Side-chain recognition between a minibinder and a thermal regulator protein

A surface that mixes aromatic rings with positive charges poses a double problem. Its rings offer nonpolar area to bury, but the charged groups beside them are costly to take out of water unless they find polar partners. The site considered here, on the lineage-specific thermal regulator protein from Mycoplasmatota, was of this kind, with tyrosines, prolines and a tryptophan lying among arginines and a lysine. All structures and binding outcomes described here were predicted by computation, and none was measured in an experiment.

The target had the sequence: MRNQVIENLSIELKRGVQIIAVLTFLKEPQYGYSLLSILEKNDVNIESGTLYPLLRRLESQGLLTSSWDTNESRPRKFYVLNKEGIETLEELIEIWVSMQENMNRIILGGNKNE

The starting design, a helical minibinder of 79 residues, had the sequence: SRERIERLLRRLREIYARLEGRNERLRAIARMFIDGFEYVLRTGEDGEELIENAAYLILYVEEFEEKDNAEEVFREFLN

Structure prediction before any mutation:
Amino acid sequence: MRNQVIENLSIELKRGVQIIAVLTFLKEPQYGYSLLSILEKNDVNIESGTLYPLLRRLESQGLLTSSWDTNESRPRKFYVLNKEGIETLEELIEIWVSMQENMNRIILGGNKNE
Amino acid sequence: SRERIERLLRRLREIYARLEGRNERLRAIARMFIDGFEYVLRTGEDGEELIENAAYLILYVEEFEEKDNAEEVFREFLN
């Protein structure tokens, strides 16, 4: 019971981290499987059932370019941020830094106020 | 699993037929997936990356055909 509450709240807490991490690694070209591997190595847990719909949404929003790589017998889709995606990531990083600073003041008690 | 691959094959064959004369590049890609899954079923080789990329192709095609629950359909193929 308590473990399920913590798990559910953790998912909500981590969502923004997952998005920023995904966008950050997509500054370089990635296949979906290689992206899952890189995220796992950096302790950003995301399931493929969440990652691939996110990639499709980012593409439909105009933040990614993608194409099918058919050089091998098994096709793989290749993703990378376009210019708008990079600009969006830069703005999200600024928001993240500001949020981190504000939340640290809240969590640490704010005894100094500056 | 074998059941997931058989579900994907049925949908890929439908997509392959629908793409004739409409998008021959995606049709060729669907053919490659069909061939790959037939190989996986025959050999028992690992097919997880193939499953995920094929599910993405299905999601992509279904969105252009305005399916309302494309993300849920995608997740079904992963389970």
């Amino acid at each position: 019971m308590r473990n399920q509450v913590i798990e559910n709240l953790s998912i909500e807490l981590k969502r923004g981290v997952q998005i920023i991490a995904v966008l950050t690694f997509l500054k370089e070209p990635q296949y979906g499987y290689s992206l899952l591997s890189i995220l796992e190595k950096n302790d950003v847990n995301i399931e493929s059932g969440t990652l691939y719909p996110l990639l499709r949404r980012l593409e439909s929003q105009g933040l990614l370019t993608s194409s099918w790589d058919t050089n091998e017998s098994r096709p793989r889709k290749f993703y990378v941020l376009n210019k708008e995606g990079i600009e969006t990531l830069e703005e999200l990083i600024e928001i993240w830094v500001s949020m981190q600073e504000n939340m640290n003041r809240i969590i640490l008690g704010g005894n100094k106020n500056e | 699993s074998r059941e997931r691959i058989e579900r994907l094959l049925r949908r890929l064959r439908e997509i392959y037929a629908r793409l004739e004369g409409r998008n021959e590049r995606l049709r060729a890609i669907a053919r490659m997936f069909i061939d790959g899954f037939e190989y996986v079923l025959r050999t028992g080789e690992d097919g997880e990356e193939l499953i995920e990329n094929a599910a993405y192709l299905i999601l992509y095609v279904e969105e252009f055909e305005e399916k309302d629950n494309a993300e849920e359909v995608f997740r079904e193929f992963l389970n």

In the starting model, Ile29, Met32 and Phe33 of the binder's second helix covered a strand and loop of the target around Trp68 and Pro75. The third helix ran from target Tyr33 and Arg76 across to Arg56, and the fourth met target Tyr52 and Pro53. Each mutant was made from the best design so far and compared with it.

Glu49His, in the binder's third helix, reduced predicted binding. The glutamate had rested against target Tyr33 and formed a salt bridge with Arg76, a pairing that a mostly neutral histidine cannot supply. The mutant could not be placed reliably on the target, so its own contacts were unknown.

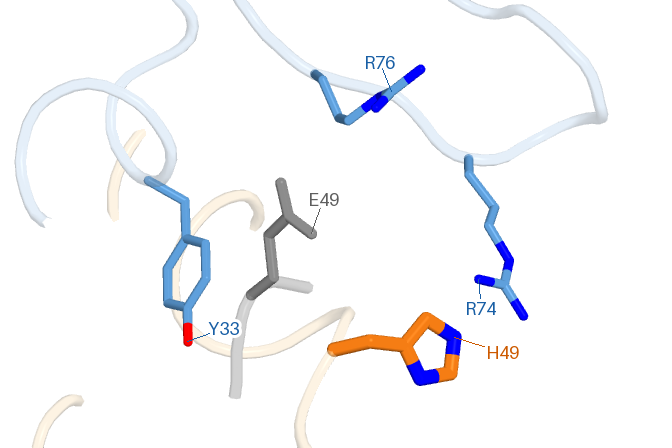
Glu49His is shown with the old side chain in gray, the new one in orange, and target Tyr33, Arg74 and Arg76 in blue. The close-ups each come from a single predicted structure, whose polar contacts are dashed; some don't hold up in repeat predictions, and the text doesn't count them.

Phe33Trp, in the second helix, was far inferior by the score. Phenylalanine had fitted against target Trp68 and Pro75. No dependable model of the new complex emerged, but the larger indole may have been too bulky for that space.

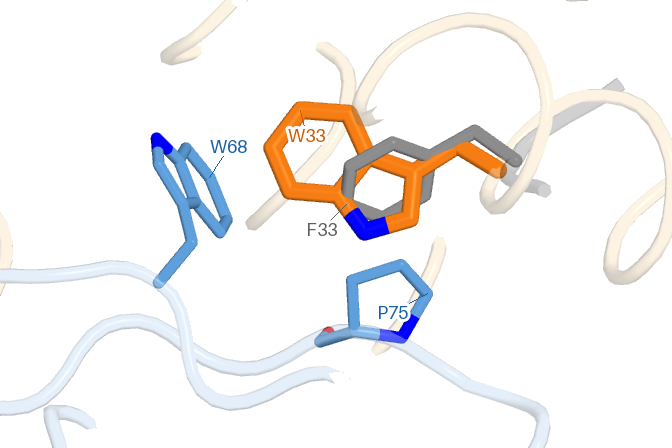
Phe33Trp is laid onto the earlier design's pose beside target Trp68 and Pro75.

The edit Glu49Leu was predicted to be harmful, and it left the binding mode uncertain. Leucine could in principle lie against target Tyr33, but it had no carboxylate to offer Arg76, which suggested that nonpolar contact alone was insufficient here.

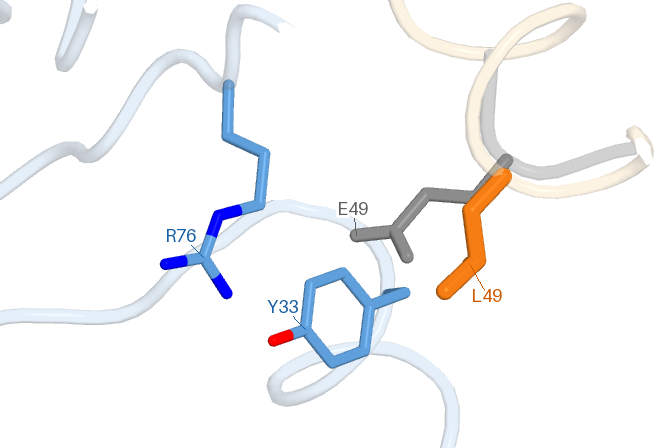
Glu49Leu is shown with target Tyr33 and Arg76.

Predicted binding was reduced by Phe74Ala, in the fourth helix. The phenyl ring had covered target Tyr52 and Pro53, and a methyl group probably left much of that surface exposed, although the mutant gave no trustworthy structure to confirm this.

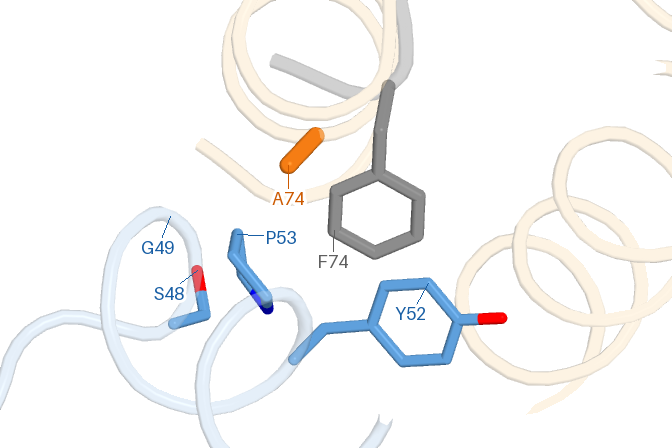
Phe74Ala is shown with target Ser48, Gly49, Tyr52 and Pro53.

Phe77Tyr, further along the same helix, left predicted binding essentially unchanged. Neither ring made lasting contact with the target, so the added hydroxyl presumably mattered little. Binder Tyr56 lost its contact with target Trp68 at no evident cost, and the starting design was retained.

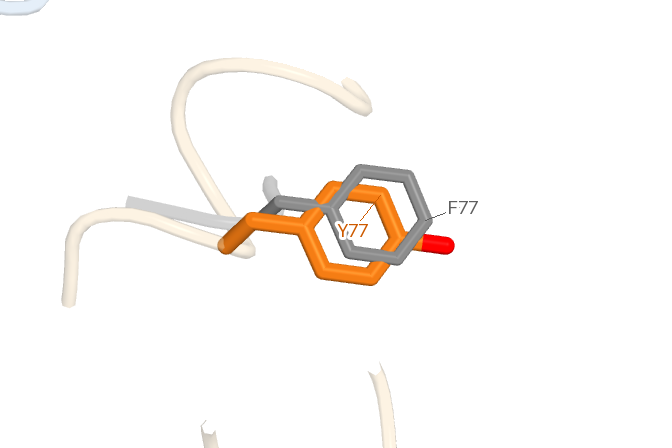
Phe77Tyr is shown with no target residue near enough to draw.

Glu52His, in the third helix, improved predicted binding and was carried forward. The glutamate had lain against target Tyr33 and Tyr52, with hydrogen bonds to Ser48 and Tyr52. Histidine touched all three residues without those bonds. A compact polar ring may have suited the two tyrosines while avoiding the cost of partly burying a charge.

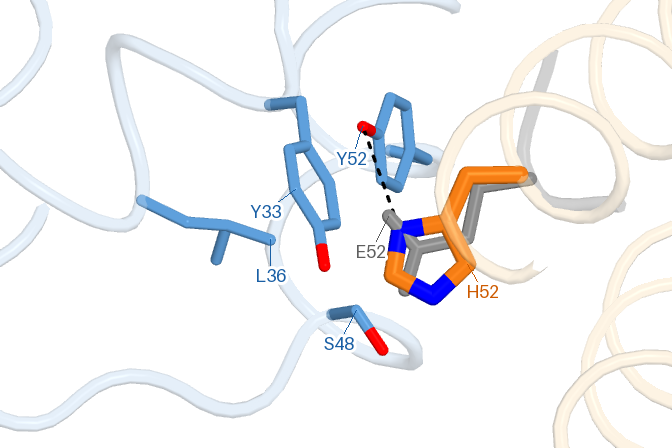
Glu52His is shown with target Tyr33, Leu36, Ser48 and Tyr52.

Leu78Tyr, near the binder's C terminus, was inferior by the score to the His52 design. Leucine had touched target Ser48, whereas tyrosine met Gly49. Binder Glu63 gained contact with target Arg56, but binder Asp46, Tyr56 and Tyr60 lost their links to target Arg74, Trp68 and Arg56, respectively. The larger residue seemed to have shifted the whole binder.

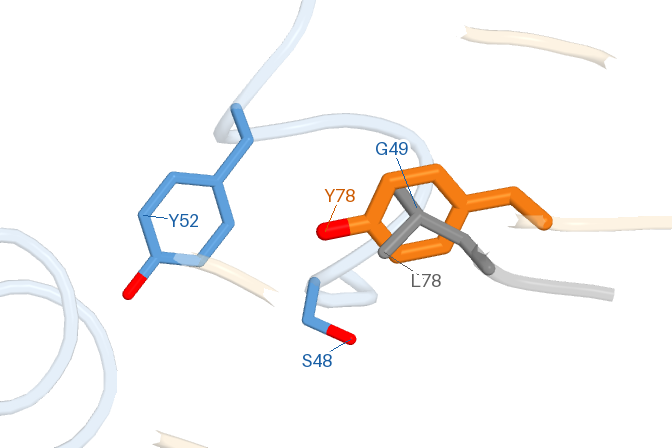
Leu78Tyr is shown with target Ser48, Gly49 and Tyr52, the old binder laid onto the new pose.

Glu49Ala sharply reduced predicted binding. In the best design so far, the glutamate lay against target Tyr33 and Arg76, though no longer in a clear salt bridge. Alanine removed both reach and charge, either of which could have mattered, and no credible complex was obtained.

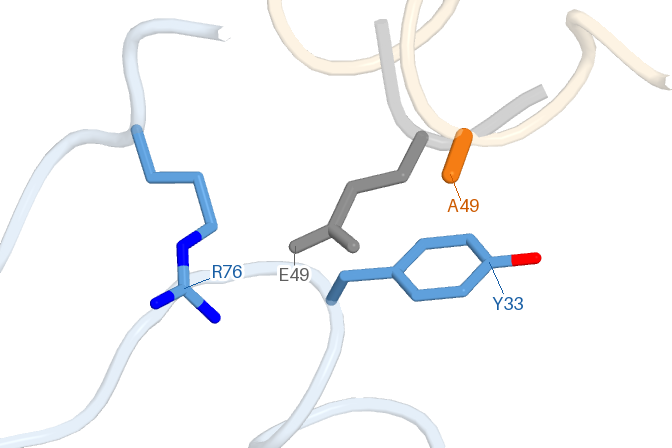
Glu49Ala is laid onto the earlier design's pose beside target Tyr33 and Arg76.

The mutant His52Phe was inferior by the score. Phenylalanine kept the contacts with target Tyr33, Ser48 and Tyr52 and added Gly32 and Leu36, so the contacts alone did not explain the result. Since histidine outranked both glutamate and phenylalanine, the position may have preferred a small ring that was polar without being acidic.

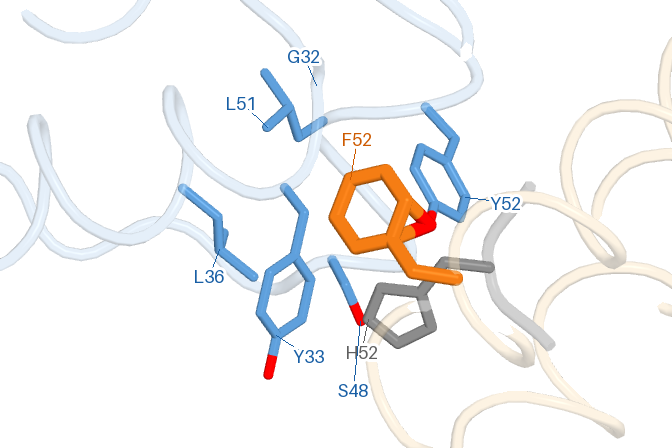
His52Phe is shown with target Gly32, Tyr33, Leu36, Ser48, Leu51 and Tyr52.

Glu49Leu, now made in the His52 design, was predicted to be very harmful. The glutamate's contacts with target Tyr33 and Arg76 again gave way to an unresolved binding mode. Leucine has roughly the bulk of glutamate, which pointed to charge or polarity as the missing property.

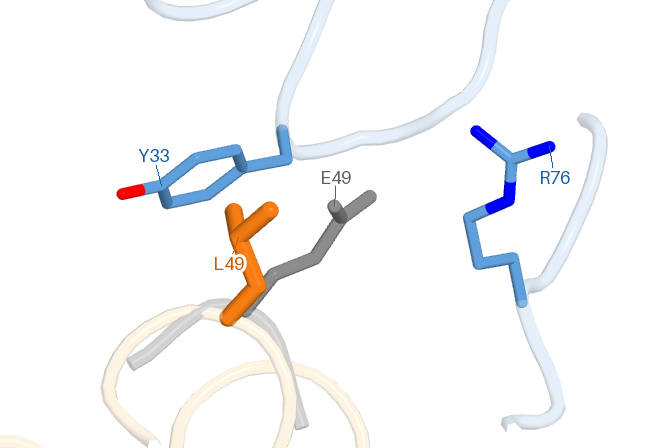
Glu49Leu is laid onto the earlier design's pose beside target Tyr33 and Arg76.

Leu59Ala, in the third helix, greatly improved predicted binding and joined His52 in the best design so far. Leucine had pressed on target Arg56, whereas alanine made no persistent contact. That arginine now met binder Phe74, and its backbone formed a hydrogen bond with binder Tyr56, while binder Asn53 reached target Trp68. In exchange, Tyr56 left target Tyr52 and Trp68, and binder Glu71 left target Pro53. Trimming the leucine plausibly relieved crowding and let its neighbours settle around the arginine.

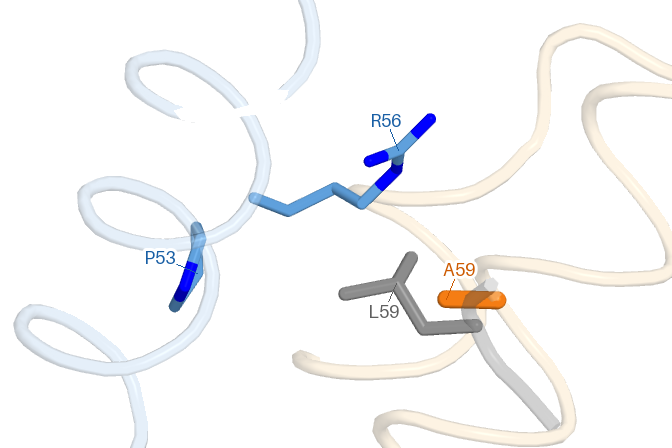
Leu59Ala is shown with target Pro53 and Arg56.

Glu45Trp, in the loop before the third helix, was far inferior by the score. The glutamate had formed a salt bridge with target Arg74, and tryptophan found no stable partner. Binder Asp46 and Leu50 also lost hold of that arginine, while binder Glu49 left target Arg76 to pair with it. The original bridge thus appeared to organize several neighbouring contacts.

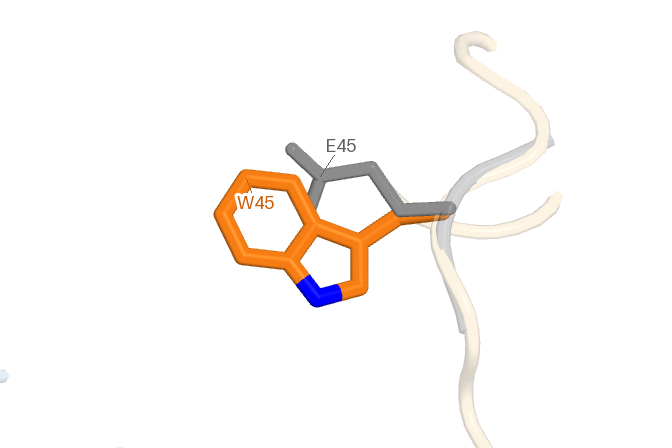
Glu45Trp is shown with the old binder laid onto the new pose and no target residue near enough to draw.

With Phe74Asp, predicted binding was reduced. The ring had spanned target Tyr52, Pro53 and Arg56; aspartate kept Pro53 and formed a salt bridge with Arg56 but gave up Tyr52. Contacts made by binder residues 56, 59 and 60 also rearranged. Taken with the alanine mutant, this suggested that broad nonpolar cover was worth more here than an ion pair.

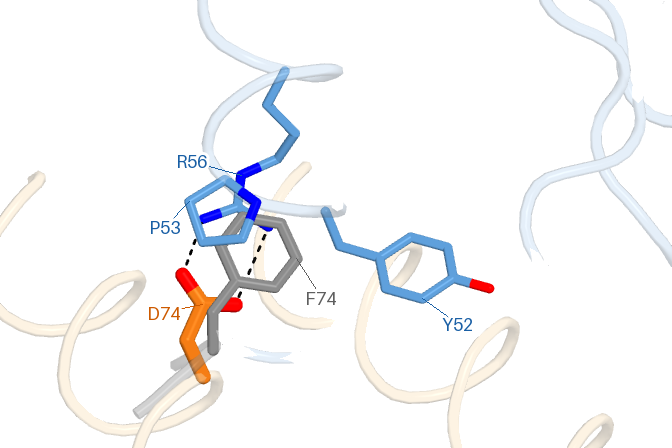
Phe74Asp is shown with target Tyr52, Pro53 and Arg56.

Glu49Tyr was predicted to be severely harmful. An aromatic ring might have been expected to suit the glutamate's partners, target Tyr33 and Arg76, yet no convincing placement was found. Histidine, leucine, alanine and tyrosine differ widely in shape, so their shared lack of a negative charge near the target's arginines was the simplest explanation.

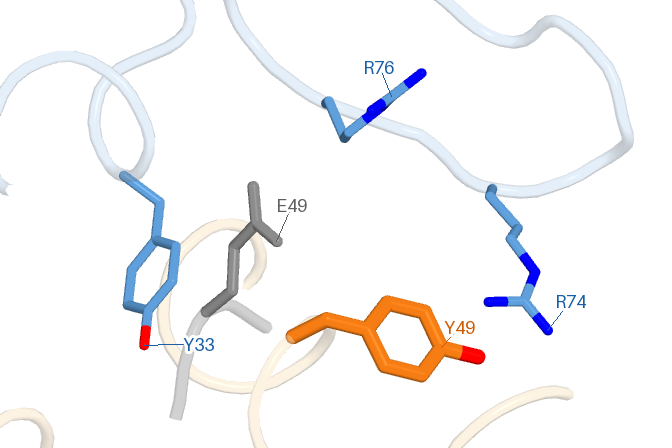
Glu49Tyr is shown with target Tyr33, Arg74 and Arg76.

Tyr60Asp, in the third helix, was superior by the score and was kept. Tyrosine had simply leaned on target Arg56, whereas aspartate formed salt bridges with Arg56 and Lys77 and a hydrogen bond with Trp68. Binder Tyr56 also gained contact with target Gly32, Tyr52 and Trp68. These gains apparently outweighed the loss of links from binder Arg25, Asp46 and Glu49 to target Trp68, Arg74 and Arg76, respectively.

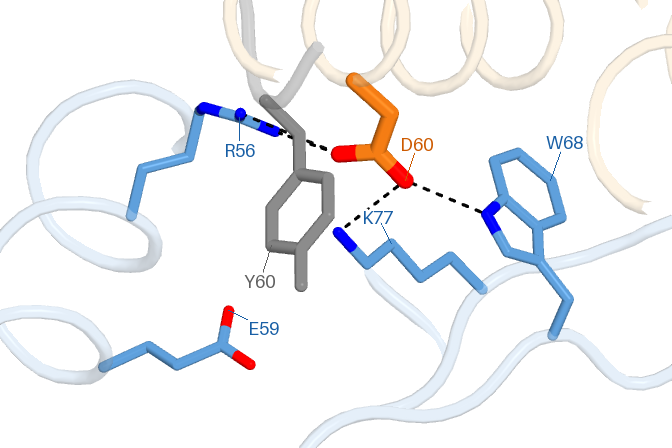
Tyr60Asp is shown with target Arg56, Glu59, Trp68 and Lys77.

Tyr39Glu, in the second helix, was predicted to be harmless but offered no clear advantage and was not kept. The tyrosine had only grazed target Arg74, and glutamate formed a salt bridge with it. That arginine may have had little to gain from another acidic partner besides binder Glu45.

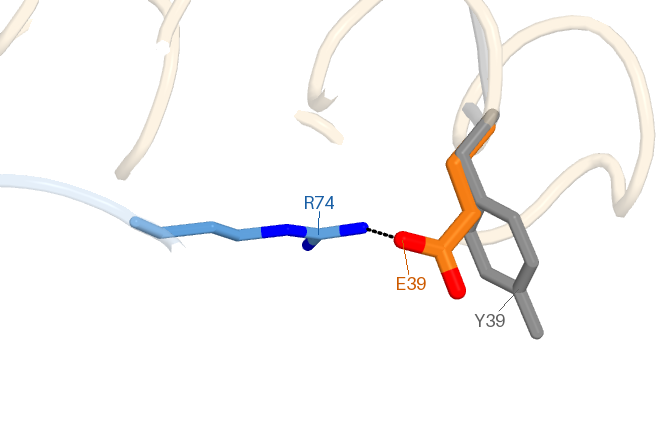
Tyr39Glu is shown with target Arg74.

Predicted binding was improved by Tyr56Glu, in the middle of the third helix, and the edit was carried forward. Tyrosine had touched target Gly32, Tyr52, Trp68, Lys77 and Tyr79. Glutamate retained the aromatic neighbours and added a hydrogen bond to Tyr79. Its methylene groups probably preserved enough packing, while its carboxylate suited the phenolic hydroxyl and the basic surroundings.

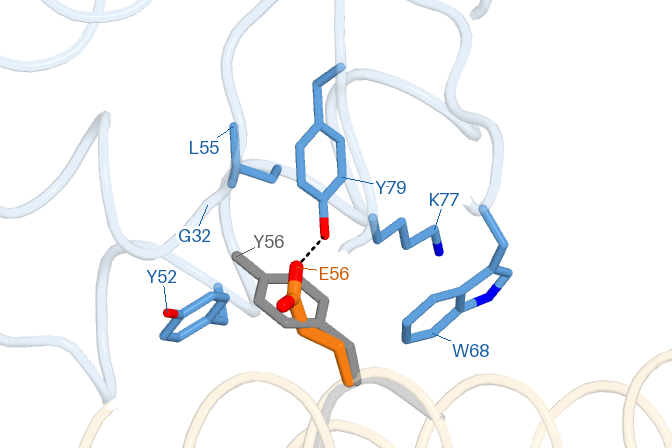
Tyr56Glu is shown with target Gly32, Tyr52, Leu55, Trp68, Lys77 and Tyr79.

Ala59Arg was inferior by the score to the Glu56 design. By this stage the alanine sat against target Arg56 and shared a backbone hydrogen bond with it. The new arginine brought like charges together, and binder Ala70, Glu71 and Phe74 parted from target Arg56, Pro53 and Tyr52, respectively. Repulsion probably contributed, as did the bulk already suspected with leucine.

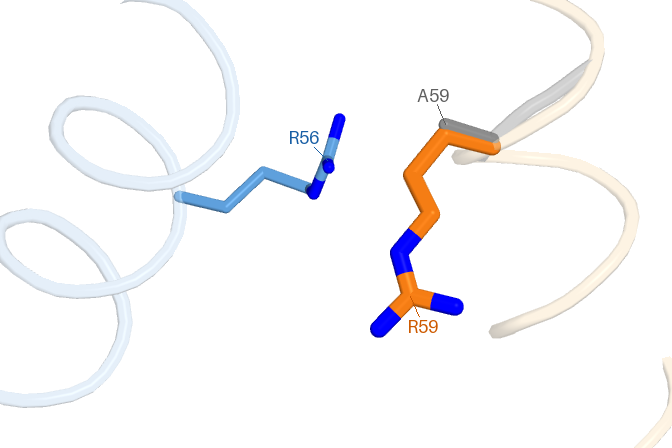
Ala59Arg is shown with target Arg56.

Glu56Lys greatly reduced predicted binding. The glutamate had nestled among target Tyr52, Trp68 and Tyr79, hydrogen bonding to the last, whereas the lysine mutant could not be positioned with any certainty. Reversing the charge presumably set it against nearby target Lys77.

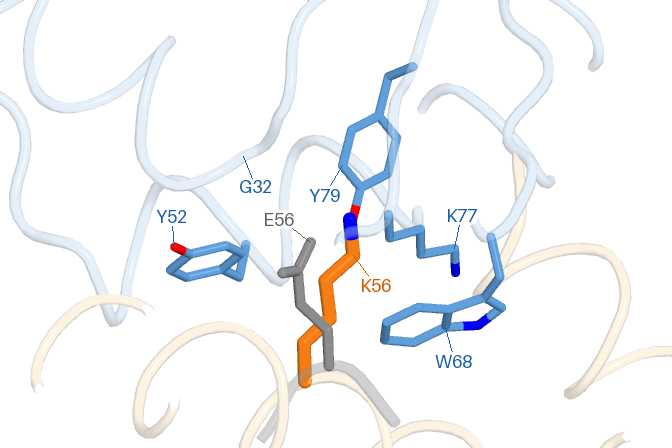
Glu56Lys is laid onto the earlier design's pose beside target Gly32, Tyr52, Trp68, Lys77 and Tyr79.

The best design overall combined Glu52His, Tyr56Glu, Leu59Ala and Tyr60Asp, all in the third helix. It was far superior to the start by the score, and its interface was modelled with confidence.

Its sequence was: SRERIERLLRRLREIYARLEGRNERLRAIARMFIDGFEYVLRTGEDGEELIHNAAELIADVEEFEEKDNAEEVFREFLN

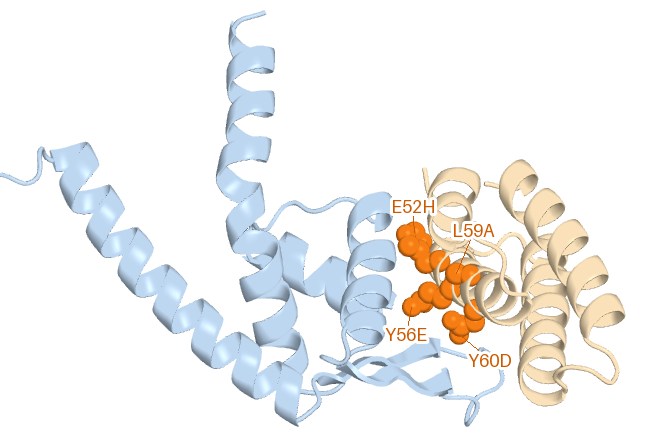
The final complex is shown with the target in pale blue, the binder in pale orange, and the side chains that differ from the start as orange spheres.

The predictions favored a binder that combined nonpolar cover with well-placed acids. Binder Ile29, Met32, Phe33 and Leu57 covered the patch around target Trp68 and Pro75, and binder Phe74 and Leu78 covered that around target Tyr52 and Pro53. Acids were preferred at binder position 45 for target Arg74, at 49 near target Tyr33 and Arg76, at 56 for target Tyr79, and at 60 between target Arg56 and Lys77. Among the residues tried, binder position 52 did best with the small polar ring of histidine, and position 59 with an alanine that left room for target Arg56.

The changes to avoid, by the same predictions, were replacing binder Glu45 or Glu49 with uncharged residues, introducing positive charge at binder positions 56 or 59, enlarging the side chains at 33, 59 or 78, and removing the ring at 74. An added contact or salt bridge did not by itself ensure better predicted binding, and each edit had to be judged along with what it displaced elsewhere in the interface.